Biochemist: The target is an NADPH-dependent FMN reductase-like domain-containing protein from Bacillota.

Its sequence, possibly a single domain, is: MNILAISGSPRPARNTAGLMKLIVESAKAHVSNVDAMWCNLNDMTYSGCQSCLACKEPTARSCVRKDALAFVLDVMVASQAWVIGTPVYMGHVSGQLKLLLDRMYGFIGPNWENRLPAGKRVVVAITQGAGEECHRDLAEELAELLGRRGLETRVIRACNMRVDVPVPEFSQAVKEEAAALGKWLAGAL

The starting minibinder, 65 residues long, is: FDLRDPEEREAALRRAFPELADLLRERYSDPAWAEATISAGRELAEEGGDLEGAVRILLQFAERR

Modelled complex:
Amino acid sequence: MNILAISGSPRPARNTAGLMKLIVESAKAHVSNVDAMWCNLNDMTYSGCQSCLACKEPTARSCVRKDALAFVLDVMVASQAWVIGTPVYMGHVSGQLKLLLDRMYGFIGPNWENRLPAGKRVVVAITQGAGEECHRDLAEELAELLGRRGLETRVIRACNMRVDVPVPEFSQAVKEEAAALGKWLAGAL
Amino acid sequence: FDLRDPEEREAALRRAFPELADLLRERYSDPAWAEATISAGRELAEEGGDLEGAVRILLQFAERR
Repeated sequence: MNILAISGSPRPARNTAGLMKLIVESAKAHVSNVDAMWCNLNDMTYSGCQSCLACKEPTARSCVRKDALAFVLDVMVASQAWVIGTPVYMGHVSGQLKLLLDRMYGFIGPNWENRLPAGKRVVVAITQGAGEECHRDLAEELAELLGRRGLETRVIRACNMRVDVPVPEFSQAVKEEAAALGKWLAGAL
Repeated sequence: FDLRDPEEREAALRRAFPELADLLRERYSDPAWAEATISAGRELAEEGGDLEGAVRILLQFAERR
């Protein structure tokens, strides 16, 4: 059983990764013999969608562009559980994550069929410096996007985050929510 | 891999890839997942022309569990 953790943050040991770790460690605590793989998108070399439509050929299984995102997309298909982390940059996901999301168009077949296997669970971990009232629509949009791909999706938001500390600091409420989501994510394993 | 000679670096990376693949097979409890990951890495190295990227990703997976 396996968890794929995908970070869209340019900073591998900061708030986004810290929130994702709380979720992953909680999931691993609830199911024995669970492995996790970590992808830091900023450490890879890739392009966005090129609009080539090769993924719409009947023999294609996903995006056909052979770069690091193709690698990530293949492992996404093979993984029962995902944790996707992003900071909020300019009111949206990071540019790194947006490029991956665009290439997930390859999971839609030529007849609009979903190519992803059923039964996957995803936690989306959002970190932001702004307060809780900001960017609520982003969380809803991400849940809808991933839900349309057949993914059971839940979102956690860690708000009021500081970027000037070396170790992320999460409120007790966020820690408790992350732990509950890790337990929920483990249900797919 | 901080080798400055491109040919020596490529040769070192080509030797490292199968060793990392074997390590993934040993360390991960799900053999189908390990093989899917290795296959994706091979495609990146061969069809994508990014052997160093493939090796770095496999190494990261082998180190983080």

What is the site like?

Structural biologist: It combines hydrophobic target residues, including Met37 on a strand and Phe71 and Val75 on a helix, with charged ones such as Asp35, Lys66 and Asp74. All structures and binding changes here are computed, and none is confirmed by measurement.

Biochemist: Does Phe61Ser, in the binder's third helix, weaken binding?

Structural biologist: Yes, it is predicted to. Serine gives up a large hydrophobic ring, but neither this variant nor the start docks reliably, so contacts cannot explain the result.

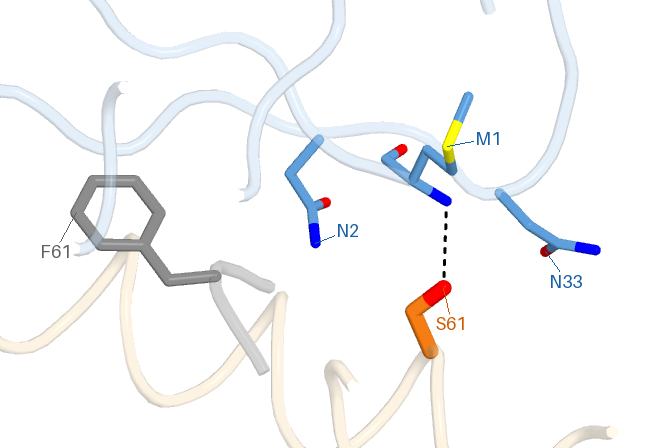
Phe61Ser near target Met1, Asn2 and Asn33, with the old binder overlaid on the new pose, the old side chain gray, the new orange and target residues blue. In every panel, a dashed line is a polar contact in that particular model; the discussion ignores those that don't recur across predictions.

Biochemist: Gly48Ser+Phe61Tyr binds about as well as the start. True or false?

Structural biologist: False; predicted binding is worse. The second and third helices each gain a hydroxyl, but placement remains uncertain, and neither mutation can be blamed alone.

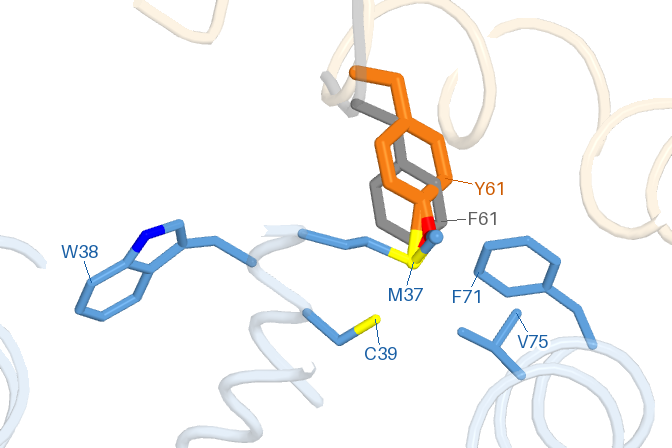
Phe61Tyr beside target Met37, Trp38, Phe71 and Val75.

Biochemist: What happens if I introduce Ile57Trp?

Structural biologist: Modelled binding decreases. Tryptophan may be too bulky for this third-helix position, though there is no trustworthy complex to show it.

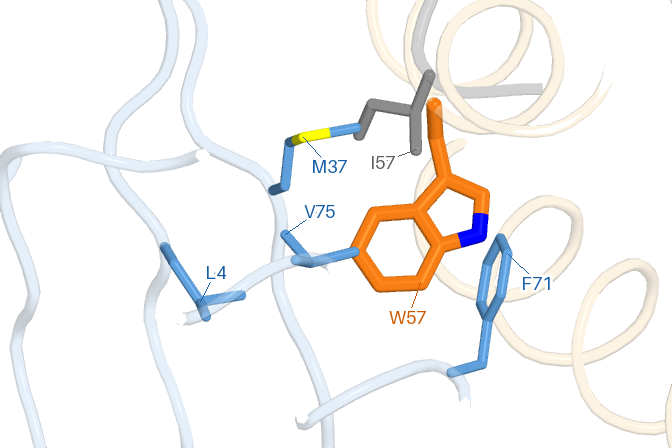
Ile57Trp near target Leu4, Met37, Phe71 and Val75, with the old binder overlaid on the new pose.

Biochemist: Arg27Asn+Ala36Phe: keep or toss?

Structural biologist: Toss; computed binding worsens. The first helix loses a positive charge and the second gains a ring, with no dependable contacts to interpret.

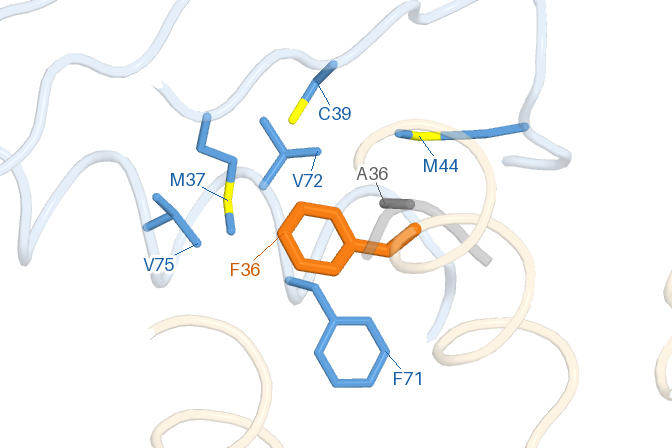
Ala36Phe near target Met37, Met44 and Phe71, with the old binder overlaid on the new pose.

Biochemist: Does Arg27Tyr+Ala40Phe weaken binding?

Structural biologist: Yes, in the prediction. Adding aromatics to the first two helices still leaves the docking unresolved, so the start remains the working design.

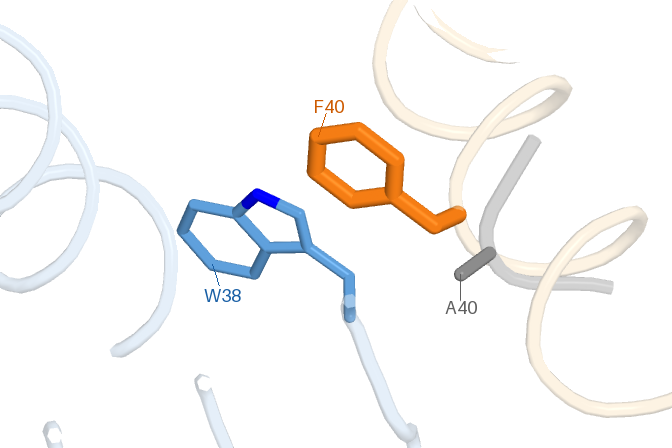
Ala40Phe near target Trp38, with the old binder overlaid on the new pose.

Biochemist: Ala21Ser+Ile57Val and the start bind about equally. True or false?

Structural biologist: False; the variant is predicted to bind better and becomes the working design. It now docks credibly, with its Val57 against target Met44, Ala68 and Phe71, while its first-helix Ser21 makes no consistent contact. Valine, one carbon smaller than isoleucine, may fit that hydrophobic patch better, but neither mutation is tested alone.

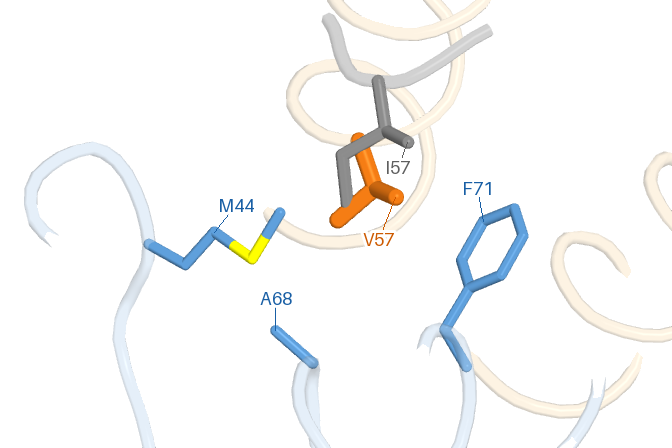
Ile57Val beside target Met44, Ala68 and Phe71.

Biochemist: Suppose I add Gly48Ser. What happens?

Structural biologist: Predicted binding increases greatly, so it joins the working design. Glycine has no stable partner, whereas serine rests against target Lys66. Binder Glu47 also gains packing and a salt bridge with that lysine, and binder Trp33 meets target Ser79, so the benefit may be partly indirect.

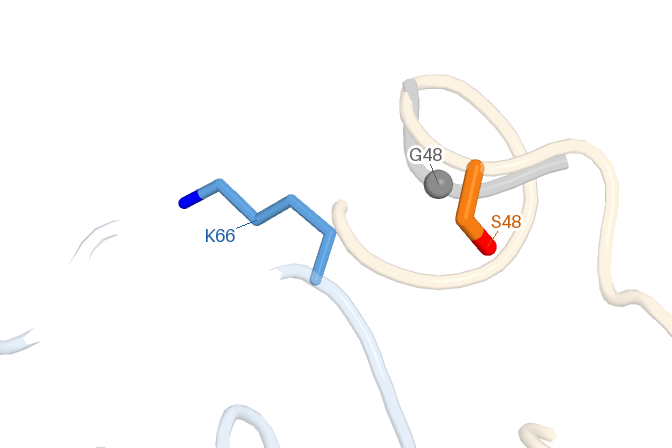
Gly48Ser beside target Lys66.

Biochemist: Keep or toss Leu44Asn+Leu58Met?

Structural biologist: Toss; modelled binding is far worse. Leu44, in the binder's second helix, lies against target Lys66, Asp67 and Phe71. Asparagine retains Phe71 and hydrogen-bonds to the Asp67 backbone but loses Lys66. Binder position 58 touches Phe71 either way. Binder Trp33 also leaves target Ser79, and binder Glu43 loses its salt bridge to Lys66. The hydrogen bond may not repay these losses.

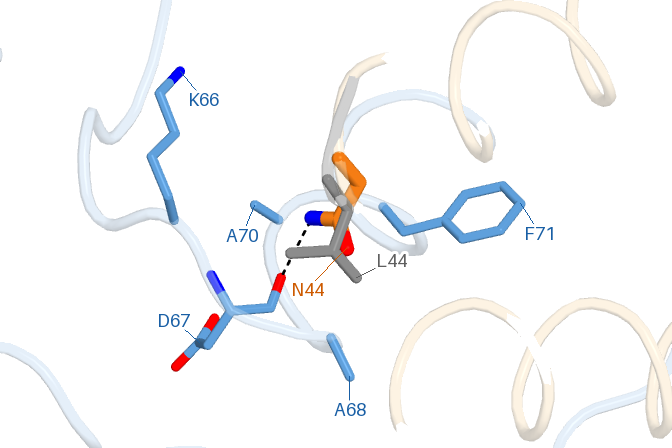
Leu44Asn beside target Lys66, Asp67 and Phe71.

Biochemist: Does Leu24Ile weaken binding?

Structural biologist: Yes, the predicted drop is large, and the docking becomes unreliable. This first-helix leucine only grazes target Met37, so contacts explain little. Isoleucine branches nearer the backbone and might disturb the binder's own packing.

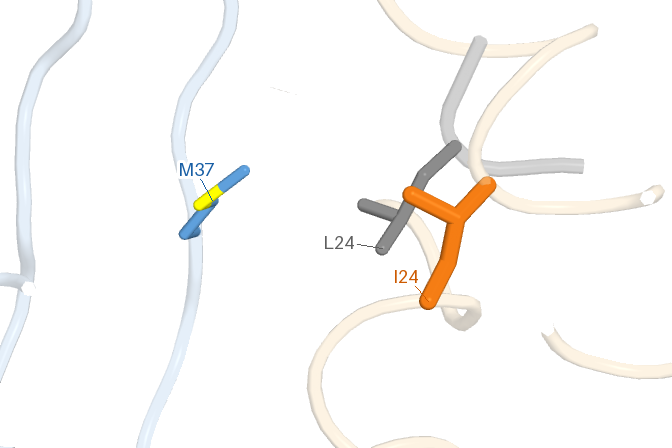
Leu24Ile beside target Met37.

Biochemist: Pro18Asp+Ser48Gly binds about as well as the working design. True or false?

Structural biologist: False; computed binding is better, and both mutations carry forward. Position 18, in the binder's first helix, has no lasting target contact before or after. The restored glycine only brushes target Lys66, and binder Leu44 and Glu47 lose their hold on that lysine. These contacts don't explain the gain. Since serine alone helps in the earlier variant, Asp18 may be responsible, perhaps by relieving proline's constraint on the helix, but it is never isolated.

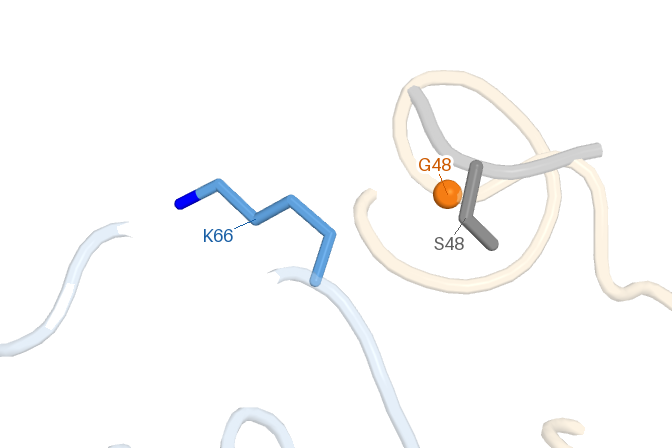
Ser48Gly beside target Lys66.

Biochemist: What happens to binding with Phe61Arg?

Structural biologist: It falls sharply in the prediction, leaving no reliable placement. Binder Phe61 nestles among target Leu4, Met37, Trp38, Cys39, Phe71 and Val75. Burying a charge in such nonpolar surroundings is probably costly.

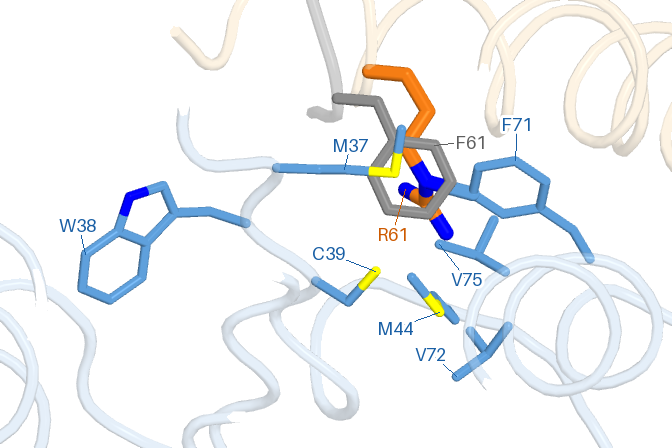
Phe61Arg beside target Met37, Trp38, Cys39, Phe71 and Val75.

Biochemist: Ala40Leu: keep or toss?

Structural biologist: Toss; expected binding is far worse, and the docking turns uncertain. This second-helix alanine sits against target Phe71 and Asp74, where there may be room for little more than its methyl group.

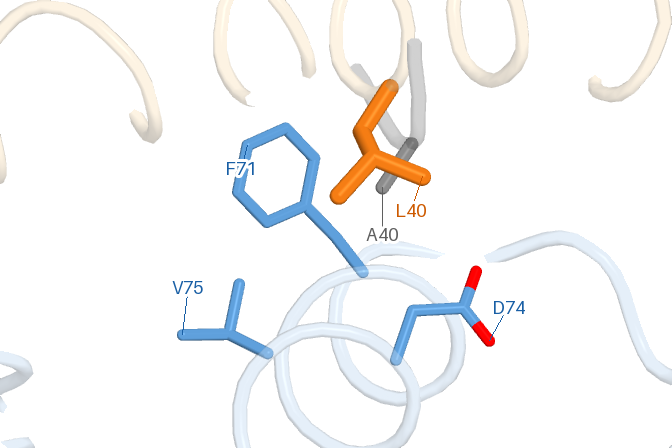
Ala40Leu beside target Phe71, Asp74 and Val75.

Biochemist: Does Trp33Phe+Ala40Arg weaken binding?

Structural biologist: Yes, severely in the model, with no convincing bound arrangement. Binder Trp33 spans target Asn2, Ile3, Asp35, Ala36, Met37 and Ala78, and both touches and hydrogen-bonds to Ser79. Phenylalanine is smaller and lacks the ring NH donor, while arginine may crowd target Phe71 despite the nearby Asp74. Either mutation could be responsible.

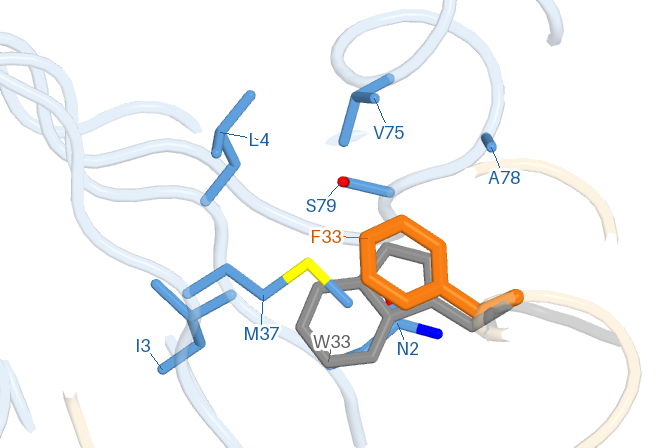
Trp33Phe near target Asn2, Met37, Ala78 and Ser79, with the variant overlaid on the earlier design's pose.

Biochemist: Glu43Pro+Glu47Asp leaves binding about the same. True or false?

Structural biologist: False; predicted binding is worse. Binder Glu43 forms a salt bridge with target Lys66, although it also approaches the like-charged Asp74. Proline loses both interactions and may distort the second helix. Binder position 47 only skims Lys66 either way. Elsewhere, binder Leu44 trades target Phe71 for Lys66, while binder Ala54 reaches Phe71 and the binder's Asp30 backbone bonds to target Asp35, apparently without compensating.

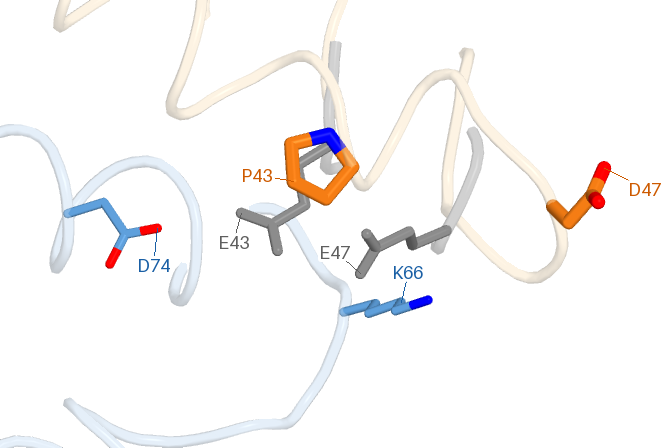
Glu43Pro+Glu47Asp beside target Lys66 and Asp74.

Biochemist: What if I introduce Arg27Asp+Gly41Leu?

Structural biologist: Computed binding decreases greatly. Binder position 27 hardly reaches target Asp35 in either form. Leucine presses on target Phe71, which glycine only grazes, and the binder shifts. It gains contacts with target Asn33, Trp38 and Ala68, but its Tyr28, Asp30 and Trp33 lose target Met37, Asn2 and Ile3, respectively. The added bulk may lever it out of place, though the charge reversal could also matter.

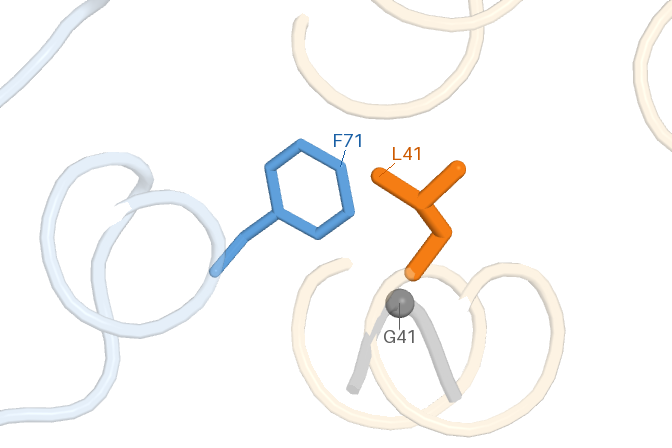
Gly41Leu beside target Phe71.

Biochemist: Keep or toss Leu44Tyr+Arg56Val?

Structural biologist: Either; predicted binding is about the same, so the working design stays unchanged. Tyrosine keeps leucine's contacts with target Asp67 and Phe71 and adds Lys66 and Ala68, while binder Leu24 settles against target Met37. In the third helix, valine loses arginine's hydrogen bond to the target's Asp43 backbone. Gains and losses may cancel.

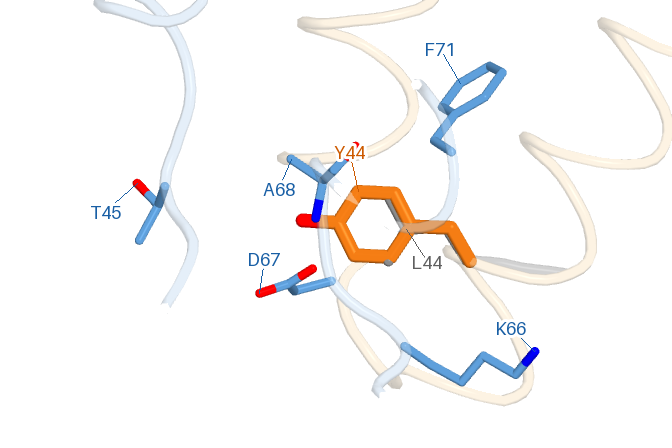
Leu44Tyr beside target Lys66, Asp67, Ala68 and Phe71.

Biochemist: Does Thr37Phe+Gln60Met weaken binding?

Structural biologist: Yes, modelled binding is far weaker, with no dependable docking. Binder Thr37 fits against target Met37, Phe71 and Val75, where a ring may be too large. Binder Gln60 touches target Cys39 and hydrogen-bonds to the Asn40 backbone, a role methionine is poorly suited to. Their effects cannot be separated.

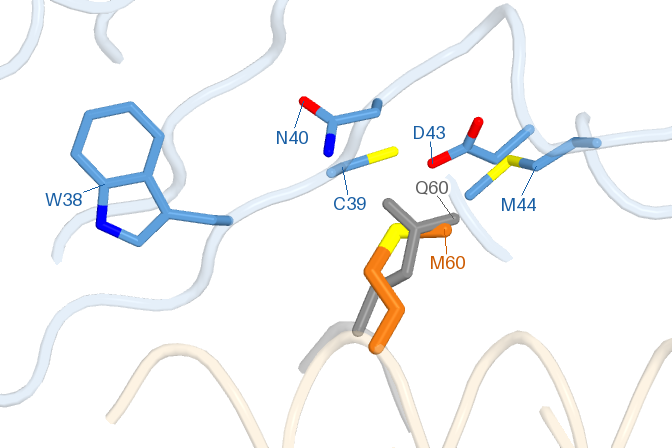
Gln60Met beside target Trp38, Cys39 and Asn40.

Biochemist: Which design comes out best?

Structural biologist: The one carrying Pro18Asp+Ala21Ser+Ile57Val, with Gly48 restored. It is predicted to bind far better than the start, with a confidently modelled interface.

Its sequence is: FDLRDPEEREAALRRAFDELSDLLRERYSDPAWAEATISAGRELAEEGGDLEGAVRVLLQFAERR

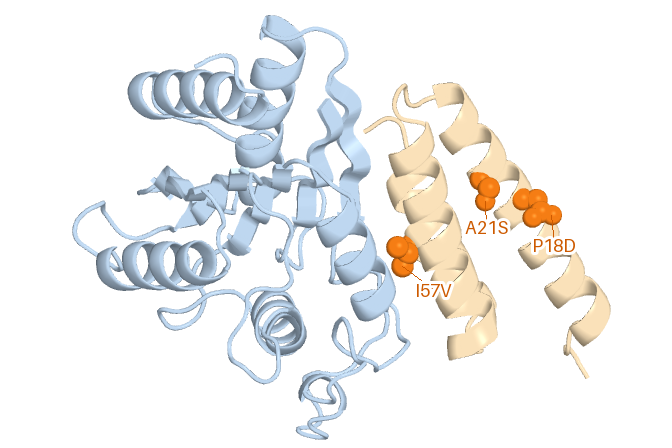
The final complex, with the target pale blue, the binder pale orange and side chains differing from the start as orange spheres.

Biochemist: So what does this target want from a binder?

Structural biologist: The predictions favor close hydrophobic packing around target Met37, Phe71 and Val75. On the binder, that means aromatics at Trp33 and Phe61, compact residues at Thr37, Ala40, Gly41 and Val57, and nonpolar bulk at Leu44 and Leu58, though tyrosine may also serve at 44. Several of these preferences rest on paired mutations.

Polar contacts complete the modelled interface. The binder's loop from Tyr28 to Asp30 hydrogen-bonds to target Ala36, Asp35 and Asn2, its Arg56 and Gln60 bond to the target backbone, and its Glu43 pairs with target Lys66.

The predictions disfavor charge at binder position 61, extra bulk at 40 and isoleucine at 24. Less directly, they also argue against large side chains at 37, 41 or 57, asparagine at 44 and proline within the second helix.